Biochemist: The site on this universal stress protein from Paenibacillaceae combines a strand's polar backbone with greasy side chains and nearby helices. How does a 64-residue minibinder satisfy both kinds of chemistry?

The target sequence: MSEYKHILVAIDGSQHAMKALEAAKTLSKQLQGEPHLTVLHVNPALSMNEPPVGVDVDERIEEEGRHILEPASDFLKDEGISYRMLTGHGDPASIICQSAEQEQADLIIMGTRGKGLVSEIILGSVSHHVIQHAPCPVLTVK

The starting binder: MKEKEEIMLYFRGKLVAEISESKPYIEVDFDGISLSIRPENLKKNPEKFKQLLKALLKYYLENQ

Co-folded model of the target and the binder:
Amino acid sequence: MSEYKHILVAIDGSQHAMKALEAAKTLSKQLQGEPHLTVLHVNPALSMNEPPVGVDVDERIEEEGRHILEPASDFLKDEGISYRMLTGHGDPASIICQSAEQEQADLIIMGTRGKGLVSEIILGSVSHHVIQHAPCPVLTVK
Amino acid sequence: MKEKEEIMLYFRGKLVAEISESKPYIEVDFDGISLSIRPENLKKNPEKFKQLLKALLKYYLENQ
Repeated sequence: MSEYKHILVAIDGSQHAMKALEAAKTLSKQLQGEPHLTVLHVNPALSMNEPPVGVDVDERIEEEGRHILEPASDFLKDEGISYRMLTGHGDPASIICQSAEQEQADLIIMGTRGKGLVSEIILGSVSHHVIQHAPCPVLTVK
Repeated sequence: MKEKEEIMLYFRGKLVAEISESKPYIEVDFDGISLSIRPENLKKNPEKFKQLLKALLKYYLENQ
């Protein structure tokens, strides 16, 4: 079968992640199978080296994810594309690969770099790990 | 004694695909979009890979 049923799009709020989302929108309309897009944002695991103050950490994590996923939802709505938003928690590279396996993703689309150092090499550490370990092809967008 | 074989494909003077024993994946690059696929995933369904390449080429040509 040459159909694409599931595409996982990983975003972190960076400029490259938004370019990845744009490519996902265009490609989903060109690929056979009318793929369902899962837009994933991964919140990194929190350090427990400091005493916890309370449950405010969960609210801040959820609010940050909302600020990243809401513009992505606005970008995809009213386009005739089947999609959903997903938040994961943990190491981004591991969660992306794990989510791709769980969703039976046919394709992962992500930026070549996330937020952080702009003077680094062509690939960020997350995208480099995903490329090496993903269960399906990976498309990286600059 | 390391002997590595590399296969590189060029289109209009640009490297568009690289297969190397030193890397666990094949990379196809279209100026700002790169497709990376591990050989075992390519073997599972080469026809889906061909469809994806055609879609990427169309995307690239439409965004010149």

Structural biologist: In the starting model, the binder's fourth strand pairs with target residues V138 to K142, while its second helix lies across target A23, T26, Q30 and L31. Every structure and binding effect here is computed, and however plausible, none is measured.

Biochemist: Each trial alters the baseline, the best binder so far. The first makes R38Y and L52Y. Loop residue R38 hydrogen-bonds to the backbone of target Q132, and helix residue L52 contacts target Y4, L31 and L107.

Structural biologist: The predicted effect is strongly negative. No reliable bound arrangement emerges. Tyrosine may crowd position 52, but either substitution could be responsible.

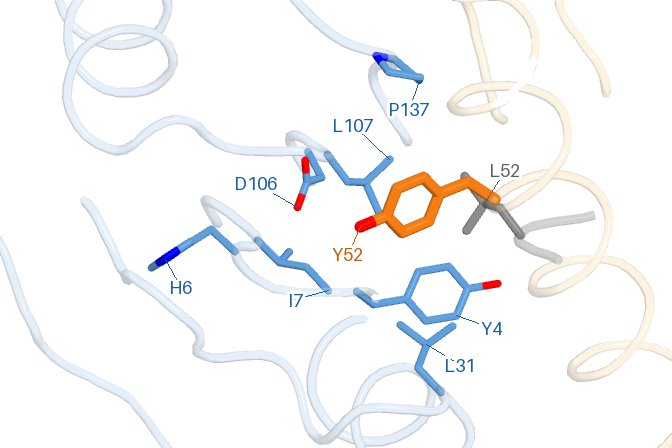
L52Y near target Y4, L31 and L107, with the old side chain gray, the new one orange and target residues blue. Here and below, any dashes link polar atoms that lie close in one sampled model; the text counts only contacts that most of the models share.

Biochemist: Next come S34T and K58Q. S34 pairs its backbone with target T140, and K58, on the second helix, rests against target Q30.

Structural biologist: The predicted effect is positive, and both enter the baseline. T34 adds a hydrogen bond to T140, while Q58 keeps the Q30 contact. Threonine's branched side chain generally suits strands, though the credit cannot be divided.

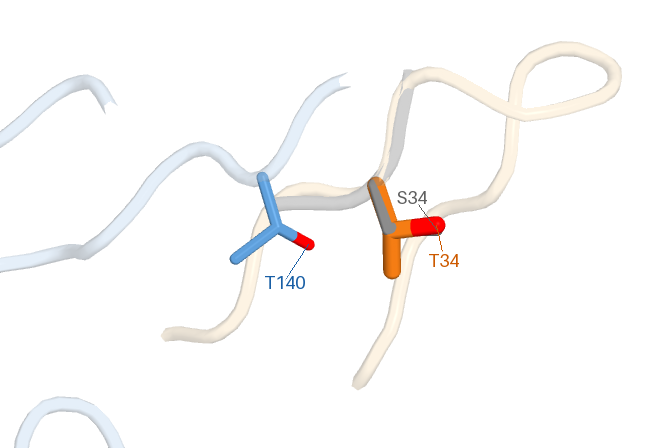
S34T beside target T140.

Biochemist: What about S36A with L52I? Strand residue S36 touches target I131 and pairs with V138; L52 now meets target L31 and L107.

Structural biologist: This pair has a large negative predicted effect. A36 keeps serine's contacts, but I52 loses target L107. Isoleucine may fit less well, although removing the serine hydroxyl could also matter.

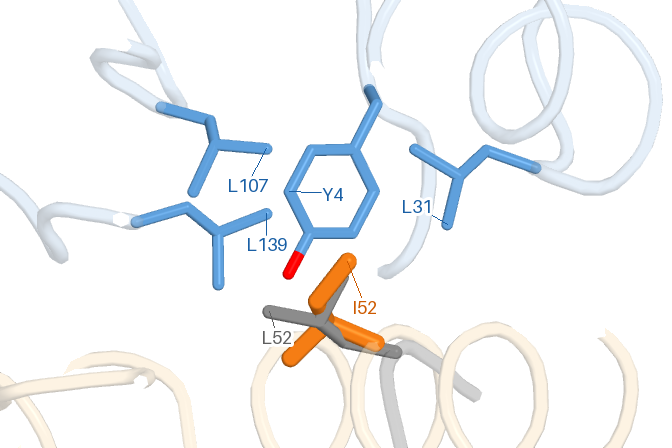
L52I among target Y4, L31, L107 and L139.

Biochemist: And L35V alone? That strand leucine sits against target L139.

Structural biologist: The predicted effect is negative. Valine only grazes target P137, V138 and L139, so it is probably too short to fill leucine's space.

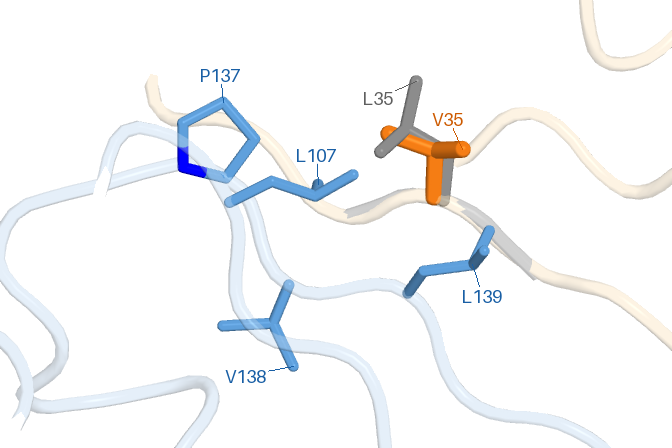
L35V facing target P137, V138 and L139.

Biochemist: Take S36D and Q58L, where serine meets target I131 and V138, and glutamine meets target Q30.

Structural biologist: Here the predicted effect is strongly negative. Both positions keep their contacts, which leaves the drop unexplained. A carboxylate beside hydrophobic I131 might be costly to strip of water.

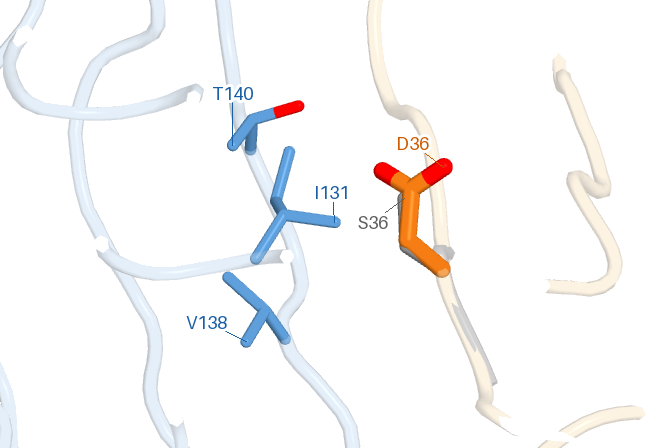
S36D near target I131, V138 and T140.

Biochemist: K43A changes a first-helix lysine with no lasting target contact. What happens?

Structural biologist: The predicted effect is negative. Alanine makes no steady contact either, and the interface offers no clear explanation.

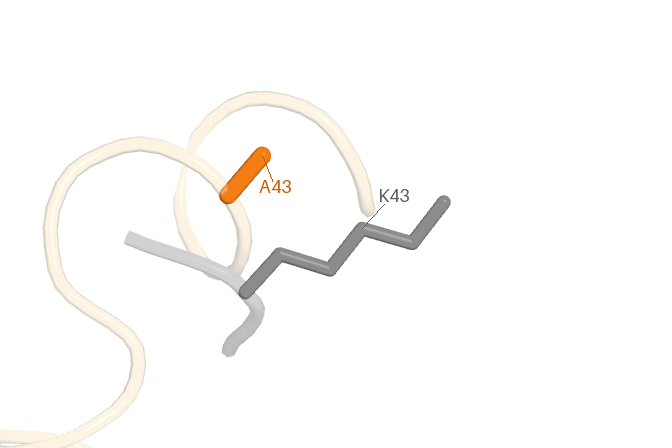
K43A, with no target residue close enough to draw.

Biochemist: Now L35M joins S36D, replacing the strand residues that face target L139, I131 and V138.

Structural biologist: The predicted effect is again negative and large, with no dependable model of the complex. Aspartate at 36 has now featured in two steep drops, but never alone.

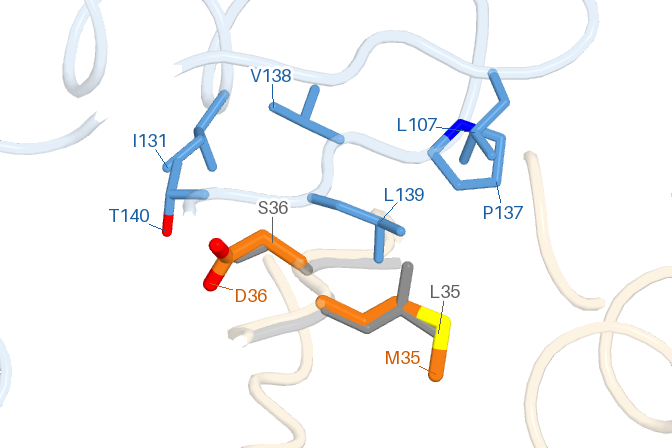
S36D and L35M opposite target I131, V138 and L139.

Biochemist: How about L35W and N41W? L35 contacts target L139, while first-helix N41 only brushes target P135, C136 and P137.

Structural biologist: Together their predicted effect is strongly negative. Both tryptophans reach target P137, and W35 retains L139, but binder I37 loses P137 and binder K48 loses some contacts. The bulky rings may displace their neighbours.

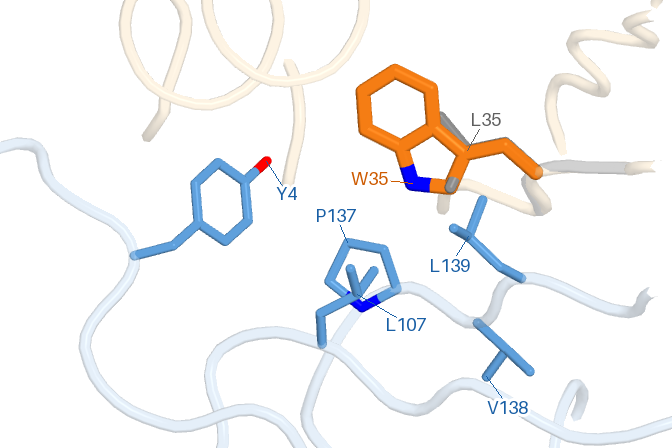
L35W near target L107, P137 and L139.

Biochemist: Then N41D with Y59R. N41 is loosely near target P135 to P137, and second-helix Y59 lies on target A23 and T26.

Structural biologist: A large negative effect is predicted. D41 hardly engages, and R59 keeps only T26. Both put charge beside largely nonpolar surfaces, which may be the cost.

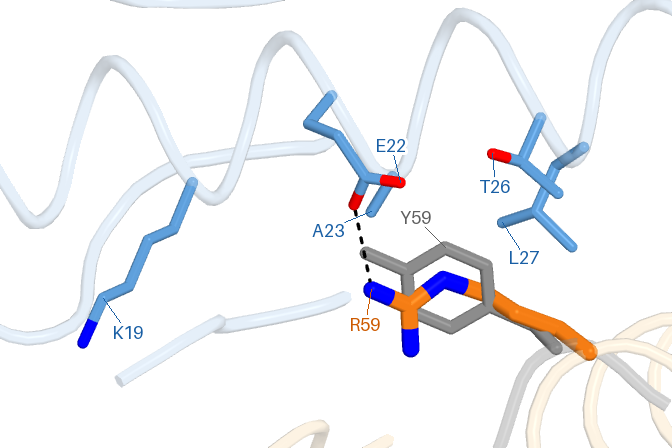
Y59R near target A23, T26 and L27.

Biochemist: G32P alters the loop leading into the fourth strand, where glycine's backbone hydrogen-bonds with that of target K142.

Structural biologist: The predicted effect is positive, so P32 joins the baseline. Proline keeps that bond and also presses against K142, which gains a salt bridge with binder D31. The ring probably stiffens the loop in a useful shape.

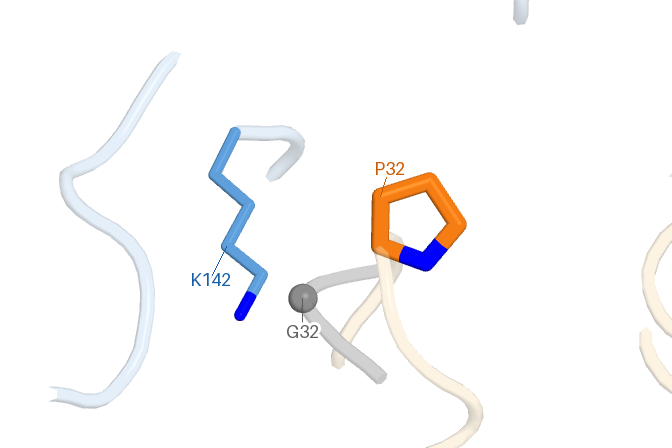
G32P beside target K142.

Biochemist: What of N41H and A55K? N41 now bonds to the backbone of target A134 and contacts P135 and C136. Second-helix A55 touches target L31.

Structural biologist: For these, the predicted effect is negative. H41 bonds to P135 instead, and K55 also reaches Q30, but binder L52 loses target P137. Lysine may sit awkwardly against hydrophobic L31, though it is not isolated.

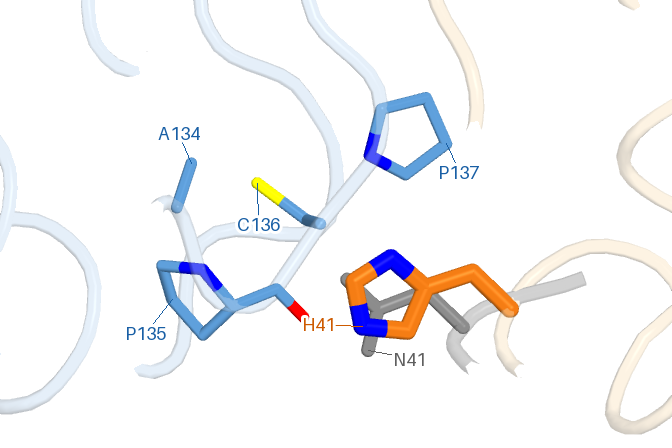
N41H beside target A134, P135 and C136.

Biochemist: Consider Y25E and D31Y. Y25, on the third strand, covers target I131 and Q132; D31 has its salt bridge to target K142.

Structural biologist: The predicted effect comes out negative. E25 keeps only I131, and Y31 touches K142 without pairing charges. Losing either the aromatic cover or the salt bridge could account for it.

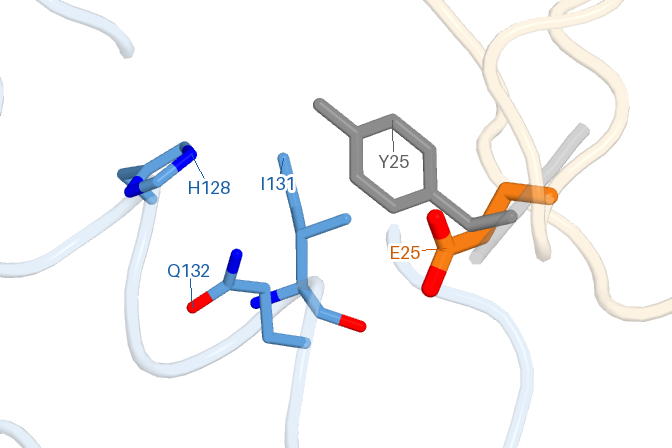
Y25E near target H128, I131 and Q132.

Biochemist: Next is K48Y with Q58L. Second-helix K48 lies along target M1 to Y4, hydrogen-bonds with E3 and Y4, and forms a salt bridge with D106. Q58 touches target Q30.

Structural biologist: Their predicted effect is negative. Y48 preserves the hydrogen bonds but loses D106, and L58 scarcely reaches Q30. The missing positive charge is a plausible contributor.

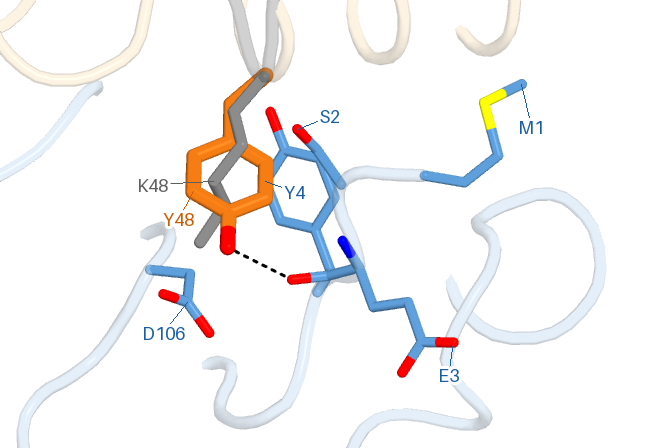
K48Y near target S2, E3, Y4 and D106.

Biochemist: And E27F with K48R? Third-strand E27 has no steady target contact, while K48 holds the target's N-terminus and D106.

Structural biologist: The predicted effect is negative here too. R48 keeps the salt bridge but loses target M1, and F27 finds no partner. Charge alone may not suffice at 48, or an exposed phenylalanine may be the liability.

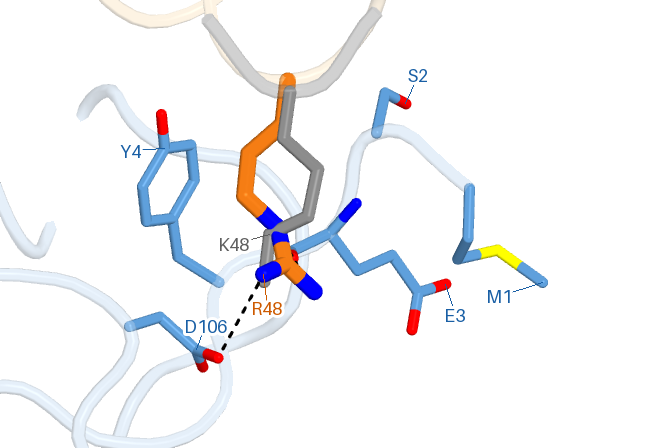
K48R near target M1, Y4 and D106.

Biochemist: Now A55D and Y59F. A55 meets target L31, and Y59 spans target A23, T26 and L27.

Structural biologist: The prediction is a negative effect. F59 keeps those contacts and adds Q30, while D55 remains against L31. A charge on that leucine is a likely penalty, though the lost tyrosine hydroxyl may count.

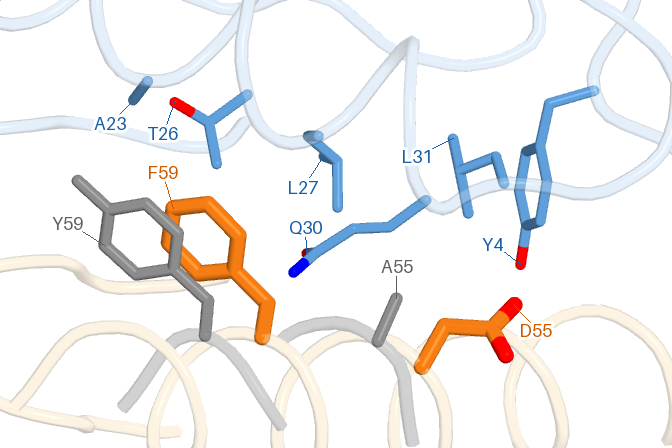
Y59F and A55D facing target A23, T26, L27 and L31.

Biochemist: What do E27D and L56T do? E27 is clear of the target, and second-helix L56 just skims target L27.

Structural biologist: The predicted effect is about neutral, and the baseline stays. D27 remains unengaged, and T56 lightly brushes target L27 and L139. Such marginal contacts probably leave room for variation.

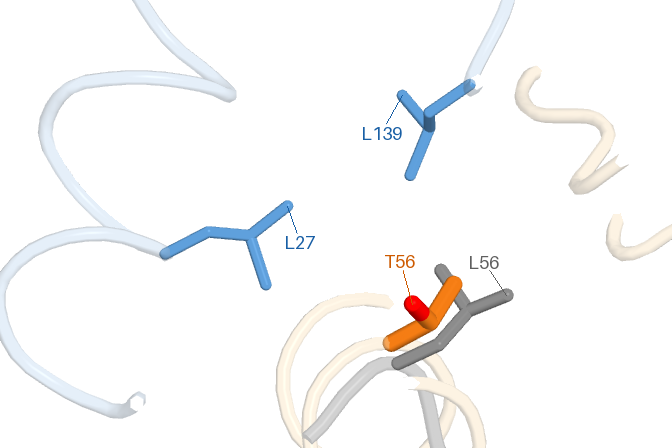
L56T near target L27 and L139.

Biochemist: Then S36N and N41I. S36 meets target I131 and V138, while N41 bonds to target A134 and touches P135 and C136.

Structural biologist: This time the predicted effect is positive, and both are carried forward. N36 keeps serine's contacts and adds hydrogen bonds to T140 and the V138 backbone. I41 gives up the A134 bond but covers P135, C136 and P137. A neutral amide that can donate hydrogen bonds and a nonpolar side chain against prolines both make sense, though neither is tested alone.

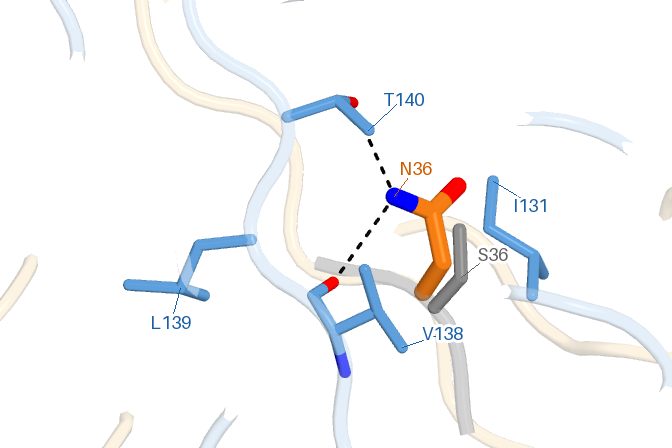
S36N beside target I131, V138 and T140.

Biochemist: How does L35V fare in this baseline, where leucine still contacts target L139?

Structural biologist: Its predicted effect is negative once more. Valine does reach L139, but neighbouring N36 loses both added hydrogen bonds. The shorter side chain may subtly shift the strand.

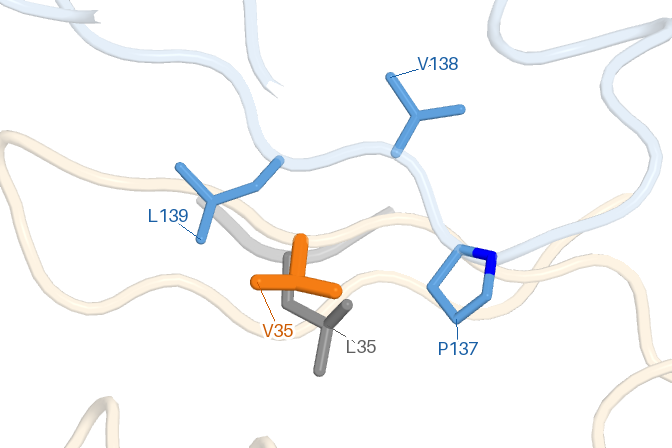
L35V opposite target P137, V138 and L139.

Biochemist: And F49I? This second-helix phenylalanine makes only glancing contact with target Y4.

Structural biologist: The predicted effect is essentially neutral, so F49 stays. Isoleucine just brushes target Y4 and P137, suggesting a peripheral position.

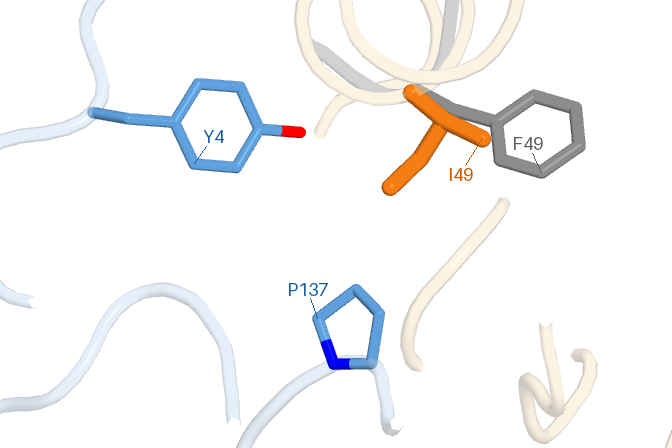
F49I near target Y4 and P137.

Biochemist: Which design comes out best overall?

Structural biologist: The one carrying G32P, S34T, S36N, N41I and K58Q. It is predicted to be far better than the start, with a confidently modelled interface.

Its sequence: MKEKEEIMLYFRGKLVAEISESKPYIEVDFDPITLNIRPEILKKNPEKFKQLLKALLQYYLENQ

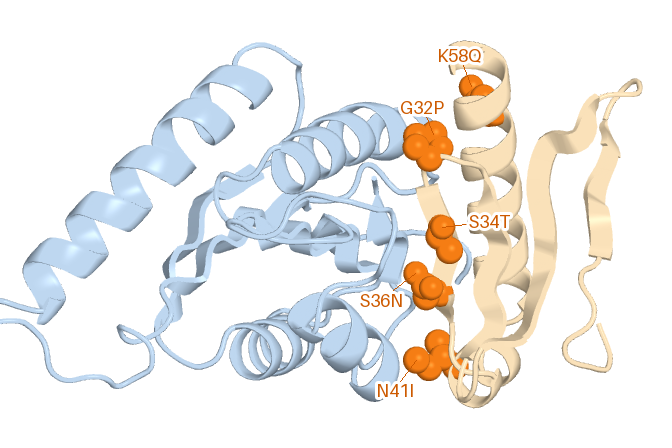
The final complex, with the target pale blue, the binder pale orange and side chains that differ from the start as orange spheres.

Biochemist: So what does this target want from a binder?

Structural biologist: The predictions favor backbone pairing from binder positions 32, 34 and 36 to target K142, T140 and V138. Proline at 32 and leucine at 35 have the clearest support, from single substitutions. Threonine at 34, asparagine at 36, isoleucine at 41 and glutamine at 58 are favored as members of pairs.

Around that strand, the models keep nonpolar I33 on target L139 and V141, I37 on P137, and aromatic Y25 on I131. Binder D31 and K48 supply opposite charges to target K142 and D106, and R38 bonds to the backbone of target Q132 and A134. The second helix offers leucine at 52 to target Y4 and L107, small alanine at 55 to L31, and tyrosine at 59 to A23, T26 and L27.

The predictions argue against shortening L35 or replacing K43 with alanine. More tentatively, because the substitutions come in pairs, they disfavor bulky rings at 35, 41 and 52, and charges at 36, 41, 55 and 59, where the target presents mostly nonpolar surface.